Designing a minibinder against a thioredoxin-like protein

A binder must compete with water for a surface that mixes greasy side chains, exposed backbone and scattered charges. Covering the greasy parts pays, but each polar group buried along the way needs a new partner. This is the problem posed by our target, a thioredoxin-like protein from Desulfocapsaceae, or possibly one domain of it. Every structure and binding outcome here comes from a structure prediction model, not from measurement.

Target sequence: MSSIKWQTTLGYAEDSAIATRKPILLYFHDKNCIGCREMDKKTMASEEVVNFVNDHLIGLLIDSESKEAYDEYNTIWTPTLIVLDFHGREIQKTVGFHGPDSFLARMLLGTAKVYFAVGEYDAANVQFKKLMEKYPNSTTLPEAIFYHGINGYKQHNDPAALRRACEHLGEKYPESSWAKRATPYANL

Starting binder: MRPFSEMSDEELAQSPVHAMARRLARRMARAEGVSAEELDRLLALIPRSTAPPESLQGEDDDGPGGARQQQILDRTEELARVLFERLMRLRAAQ

The predicted pose of the binder on its target:
């Protein structure tokens, strides 16, 4: 079966990301790290994960000897995943072992946030909706609901999208920081 | 659940998060403008870890073990703040 097509050169990955308009996925990895070996075996070998990464991201593997990269991205733990936009700006950091479903939920959120940040609101909407439908119990849901509301507002000039996000967060995730952030939207 | 701020240097060194907390404290001090050379000297005054380090493995935040990874990260940050304050006090004393 296929494997993830990891790049190893940052400059090439950045050029590819610009050319394809795909976000970059940095995978901080140490072959001697037990968590990294388990993530490779259980997550990175998953067919769905392989297809997602190869189809939607530019994967870049950062090994333990790349001290400059660890310093640049303020990373001390392995495994660590960082999603960058097409211009190399950091959008999302995920630390520790994540199984296939947690990984996919986090990549859906990360790619959605990249598309949102660059104004590609249709593409962002697809990713937010897929995350919420497929992984309804993921810990990524409060953040996803919050940004999906803002994305809907920007995509359609629809203030009710913000109010619906506030209502959804207040009903399902009232203790989350995202519910608190959404309170200004309650009367829209 | 004794706070790290109440522990001796020897007790802190026995924590399984000490090695990573030491690295994080170093980065915190670098962000405050302390040179790498000075930090190497200051860190030599603080005991190194005497415990096997924690690792982030086999658990994720969406499963039963997700809380364990987060607890390791939170404890590491707590200890790093204590070590950072120690580094700053040592620096001020020189």
């Amino acid at each position: 079966m296929s494997s993830i097509k990891w790049q190893t050169t940052l400059g090439y990955a950045e050029d590819s990301a610009i050319a394809t308009r795909k976000p970059i996925l940095l995978y901080f990895h140490d072959k001697n790290c037990i968590g990294c070996r388990e993530m490779d075996k259980k997550t990175m070998a998953s067919e769905e994960v392989v297809n997602f990464v190869n189809d939607h991201l530019i994967g870049l593997l950062i090994d333990s000897e790349s001290k400059e990269a660890y310093d640049e991205y303020n990373t001390i733990w392995t495994p660590t995943l960082i999603v960058l936009d097409f211009h190399g700006r950091e959008i999302q950091k995920t630390v520790g072992f994540h199984g296939p479903d947690s990984f996919l939920a986090r990549m859906l959120l990360g790619t959605a946030k990249v598309y949102f940040a660059v104004g590609e609101y249709d593409a962002a909407n697809v990713q937010f909706k897929k995350l919420m439908e497929k992984y309804p119990n993921s810990t990524t849901l409060p953040e996803a609901i919050f940004y999906h509301g803002i994305n809907g507002y920007k995509q359609h000039n629809d203030p009710a999208a913000l109010r619906r996000a506030c209502e959804h967060l207040g009903e399902k995730y009232p203790e989350s920081s995202w519910a608190k952030r959404a309170t200004p939207y309650a009367n829209l | 659940m004794r706070p790290f701020s109440e522990m001796s240097d020897e007790e802190l060194a026995q924590s399984p998060v000490h090695a990573m907390a030491r690295r994080l404290a170093r980065r915190m001090a670098r962000a405050e403008g302390v040179s790498a050379e000075e930090l190497d000297r200051l860190l030599a005054l603080i005991p190194r870890s005497t415990a096997p380090p924690e690792s982030l493995q086999g658990e994720d935040d969406d499963g039963p073990g997700g809380a364990r990874q987060q607890q390791i990260l939170d404890r590491t940050e707590e200890l790093a703040r204590v070590l950072f304050e120690r580094l700053m006090r040592l620096r001020a004393a020189q």

The 94-residue starting binder is our first baseline. Its second and fourth helices cover target Ile76 and Trp77, while a long loop reaches target Ile34 and the stretch around Phe97. Mutations always refer to the binder.

We begin with Arg23His and Arg27Lys in the second helix, a pair strongly disfavored by the calculation. In the baseline, Arg23 only grazes target Ile76, but Arg27 forms a salt bridge with target Asp71 and hydrogen bonds to Asn74 and the backbone of Tyr70 and Thr75. Lysine keeps the charge without arginine's broad array of donors. The variant has no reliable placement on the target, and either mutation could be responsible.

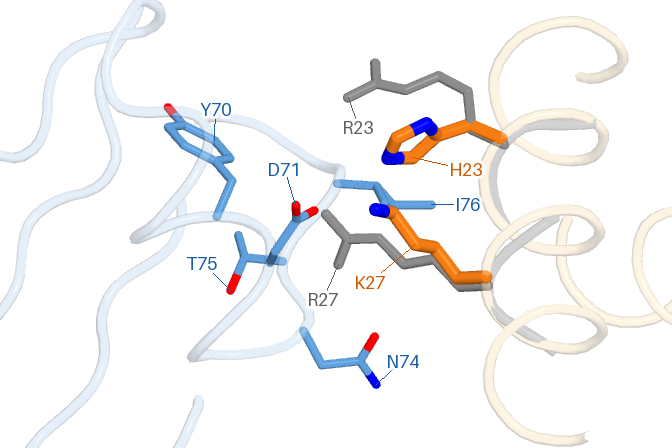
Arg23His and Arg27Lys laid onto the baseline pose near target Tyr70, Asp71 and Ile76, with old side chains gray, new ones orange and target residues blue. Each close-up shows one of several predicted models, with close polar atoms joined by dashes; the text goes by what most predictions agree on, which may be fewer bonds.

Combining Arg27Leu with Leu56Phe gives what is expected to be a much stronger binder. Leu27 gives up arginine's polar bonds and simply rests against target Asn74. In the loop, Leu56 lay against target Trp77 and Gly96; Phe56 meets Trp77 and Val95, and its backbone bonds to that of Phe97. An aromatic ring plausibly suits this nonpolar patch. The binder also shifts, letting Arg23 pack against target Tyr70 and bond to the Ile76 backbone, while Met20 leaves Ile76. Credit cannot be divided between the mutations, and both enter the baseline.

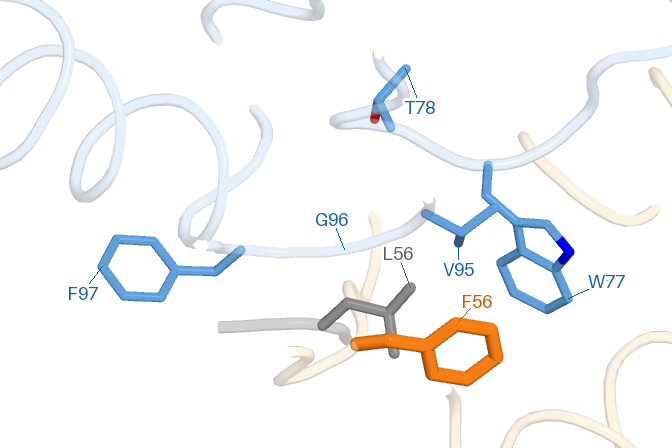
Leu56Phe beside target Trp77, Val95 and Phe97.

The calculation heavily disfavors Arg26Glu with Asp60Glu, finding no dependable pose. Helical Arg26 lies against target Lys67 and pairs with Asp71, so glutamate would turn an attraction into a likely repulsion. Loop residue Asp60 only brushes target Arg106, Thr139 and their neighbors, and the effect of lengthening it is unresolved.

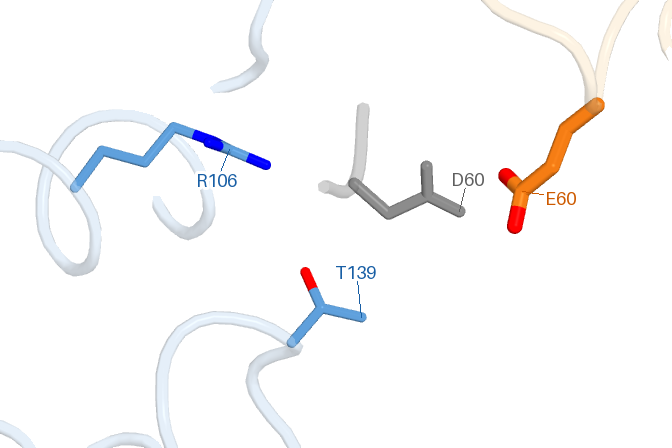
Asp60Glu laid onto the baseline pose near target Arg106 and Thr139.

With Asp40Gln, Glu54Gln and Glu59Arg, the variant is expected to bind far more weakly. The original residues make only glancing contacts: Asp40 in the third helix with target Lys67, and loop residues Glu54 and Glu59 with Thr78 and the Phe97 region. Removing these negative charges may matter, but such light contacts do not explain why the predicted complex becomes uncertain.

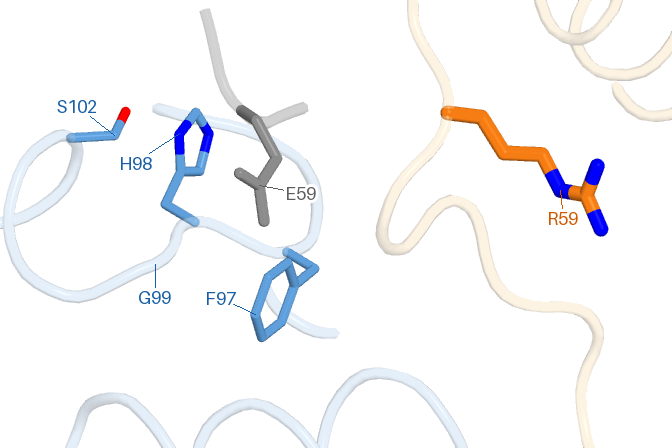
Glu59Arg laid onto the baseline pose near target Phe97, His98 and Ser102.

Leu24Phe, Asp40Glu and Leu73His together are strongly disfavored. Leu24 in the second helix covers target Ile76, and Leu73 in the fourth covers Trp77. Phenylalanine may crowd the first contact and histidine may be too polar for the second, while the peripheral position 40 keeps its charge. Without a trustworthy pose, these remain inferences.

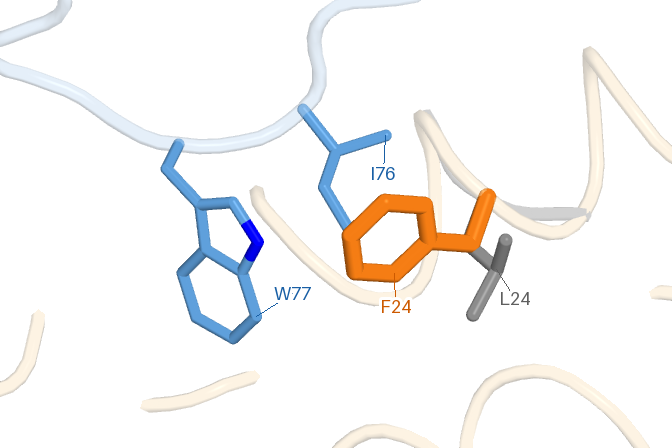
Leu24Phe laid onto the baseline pose beside target Ile76 and Trp77.

Arg23Pro alone yields a much weaker predicted binder. Proline cannot reproduce arginine's packing against target Tyr70 and Ile76 or its bond to the Ile76 backbone. It also lacks the amide hydrogen that a helix needs, so the loss of a defined pose may reflect damage to both interface and fold.

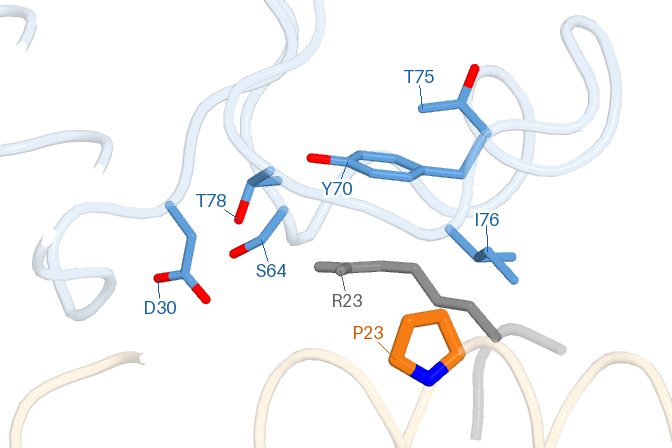
Arg23Pro near target Asp30, Tyr70 and Ile76.

The pair Arg23Gln and Leu27Lys is also sharply disfavored, with no settled docking. Glutamine is comfortable in a helix but lacks arginine's reach and charge, which may matter beside target Tyr70 and Ile76. Lysine meanwhile puts a charge where leucine rested on target Asn74. Either could account for the loss.

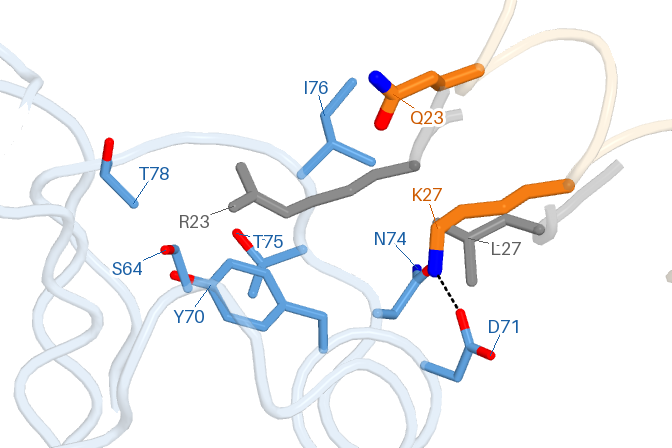
Arg23Gln and Leu27Lys near target Tyr70, Asn74 and Ile76.

For Asp40Phe with Leu73Ile, the expectation is far weaker binding. Phenylalanine removes the acid near target Lys67, and isoleucine moves a branch closer to the backbone where leucine met Trp77. The model cannot place this variant reliably. Shape may matter at position 73 as much as greasiness, though the mutation is not isolated.

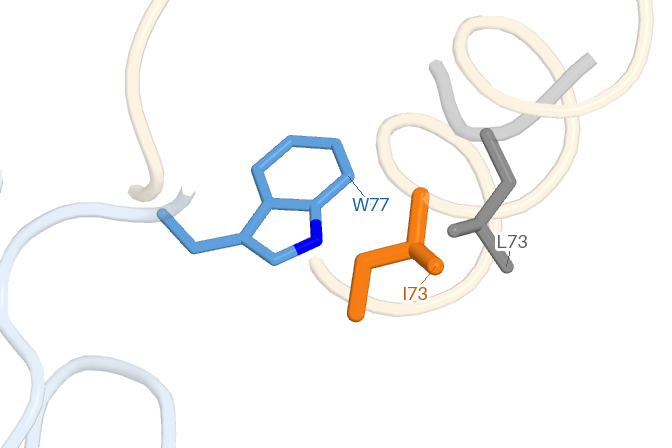
Leu73Ile beside target Trp77.

The loop mutations Ile46Leu, Gly58Pro and Glu59Asp are disfavored by the calculation. Position 46 has no lasting target contact either way. Gly58 makes backbone hydrogen bonds with target Phe97 and His98, whereas Pro58 only skims them, and Asp59 loses glutamate's faint contacts. Proline's rigid ring and missing amide hydrogen offer the likeliest explanation.

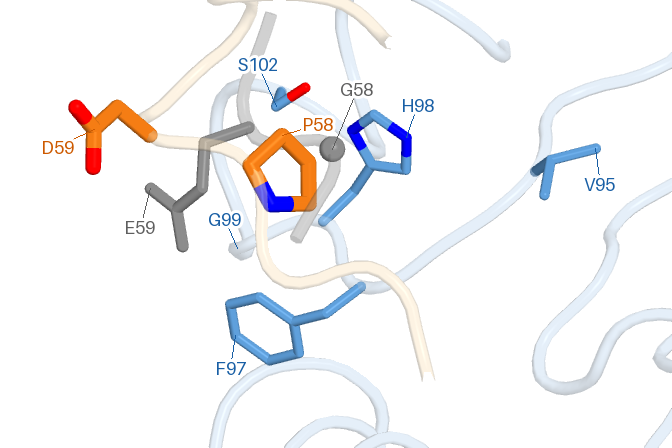
Gly58Pro and Glu59Asp beside target Phe97, His98 and Gly99.

Pro53Lys, by itself, is expected to weaken binding greatly. Pro53 sits in the loop against target Asn32, and with lysine no convincing complex emerges. A long, charged side chain may be hard to accommodate here.

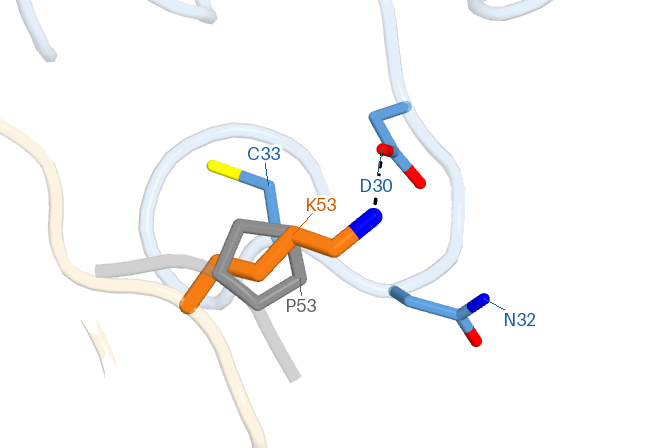
Pro53Lys near target Asp30, Asn32 and Cys33.

A variant carrying Pro53Leu, Glu54Ile and Thr76Tyr is heavily disfavored. It enlarges the residue touching target Asn32, removes an acid near Thr78, and replaces the fourth helix's small threonine against Trp77 with a large ring. Crowding is plausible, but there is no firm pose in which to locate it.

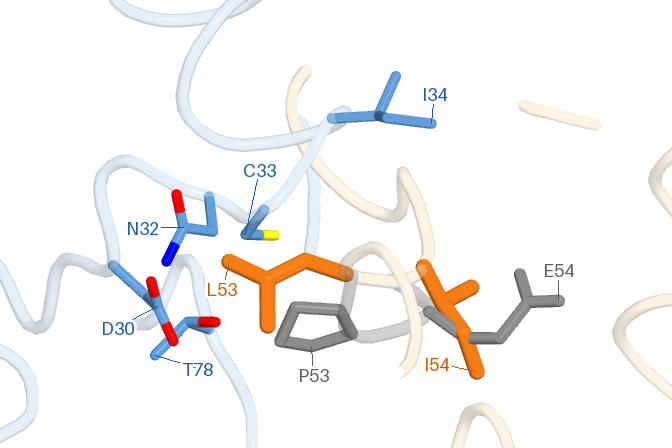
Pro53Leu and Glu54Ile laid onto the baseline pose near target Asn32, Ile34 and Thr78.

Leu24Ile, Leu27Asp and Thr76Ile make a far weaker predicted binder, again without a credible pose. The isoleucines reshape the contacts with target Ile76 and Trp77. Aspartate replaces the leucine on target Asn74 and could be repelled by nearby Asp71, although the three effects cannot be separated.

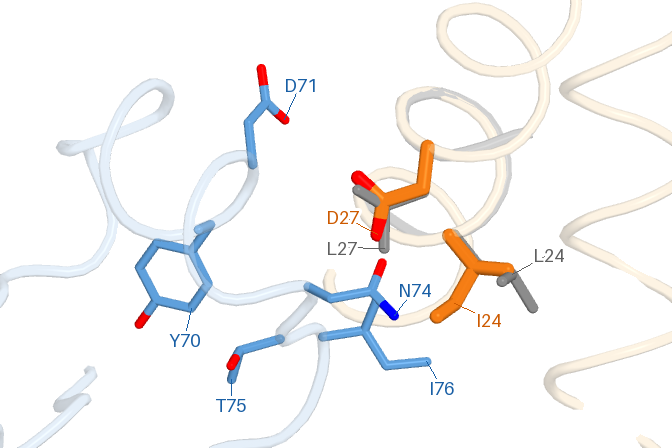
Leu24Ile and Leu27Asp laid onto the baseline pose near target Asp71, Asn74 and Ile76.

The calculation disfavors Arg26Asn. Asparagine still hydrogen bonds to target Asp71, but the salt bridge disappears, as does the packing against Lys67 and Asp71. This single mutation suggests that arginine's length and charge supply something a short, neutral donor cannot.

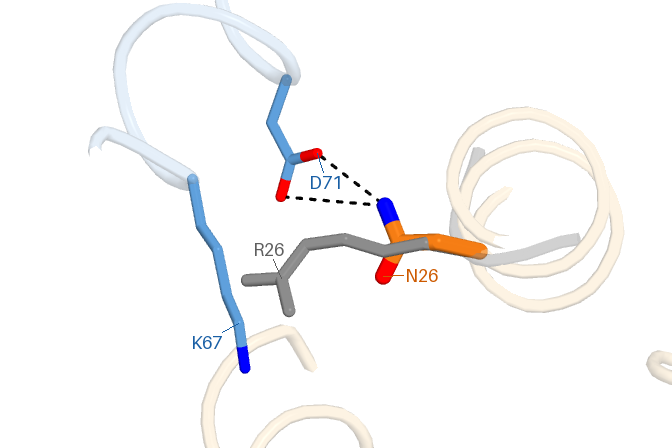
Arg26Asn beside target Lys67 and Asp71.

Met20Tyr, Pro52Ala and Pro53Ser are together favored by the calculation. In the second helix, Tyr20 keeps methionine's contact with target Trp77 and adds a hydrogen bond to the Thr78 backbone. Both prolines had touched target Asn32, Pro52 only faintly. Now Ala52 rests on target Ile34, while Ser53 lies against Cys33 and pairs its backbone with those of Asn32 and Ile34. Serine restores an amide hydrogen without lysine's or leucine's bulk, which may let the loop settle closer. Binder Asp60 also gains bonds to target Ser138 and Thr139, though Ile72 leaves Trp77. All three mutations join the baseline, with the credit shared.

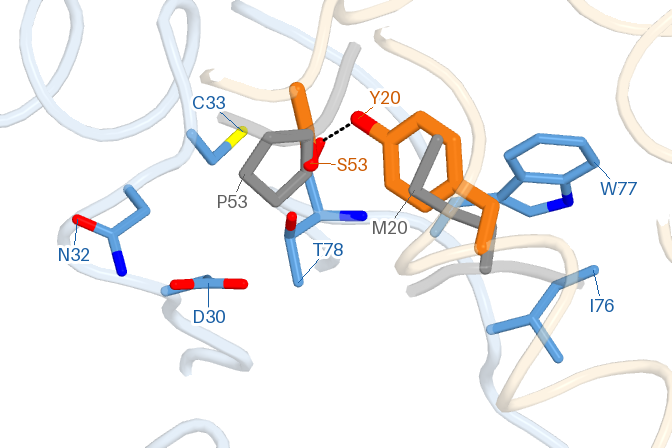
Met20Tyr and Pro53Ser near target Asn32, Cys33, Trp77 and Thr78.

Gln57Trp is expected to give a stronger binder. Glutamine at this loop position lay against target Phe97; tryptophan keeps that contact and extends to Glu38. Its broad ring probably covers more surface, outweighing the loss of binder Asp60's bond to target Ser138. The mutation is kept.

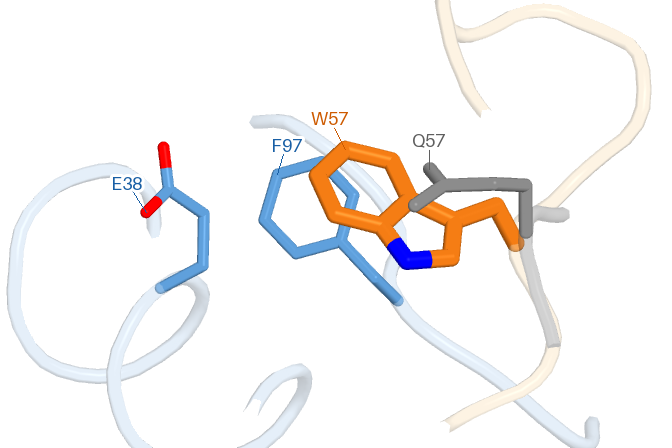
Gln57Trp beside target Glu38 and Phe97.

This variant is the best overall and is expected to bind much more strongly than the start. It carries Met20Tyr, Arg27Leu, Pro52Ala, Pro53Ser, Leu56Phe and Gln57Trp.

Final binder: MRPFSEMSDEELAQSPVHAYARRLARLMARAEGVSAEELDRLLALIPRSTAASESFWGEDDDGPGGARQQQILDRTEELARVLFERLMRLRAAQ

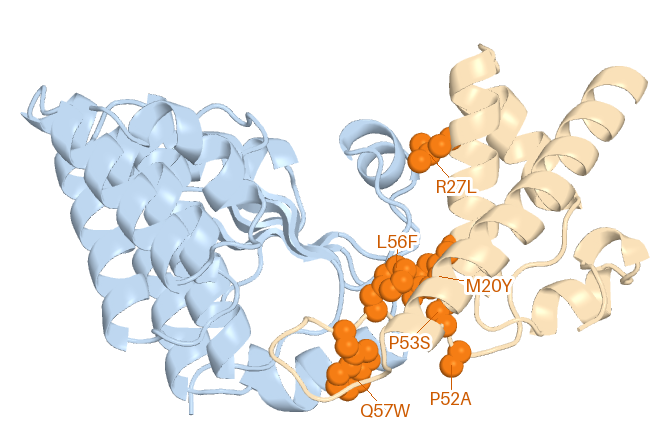
The whole final complex, with the target pale blue, the binder pale orange and side chains that differ from the start as orange spheres.

For this target, the predictions favor nonpolar cover over its Ile76 and Trp77, supplied by binder Tyr20, Leu24, Leu27, Phe56, Leu73 and Thr76, with Trp57 against its Phe97. They favor arginine at binder position 23, which in the final model also pairs with target Asp30, and at position 26 facing target Asp71. In the loop, they favor small residues at 52, 53 and 58, leaving the backbone free to bond with the target's.

The predictions argue against proline at 23, lysine at 53 and asparagine at 26, each tested alone. With less certainty, because these came in combinations, they also argue against acids near target Asp71, proline at binder position 58, and reshaping the side chains at 24, 73 and 76.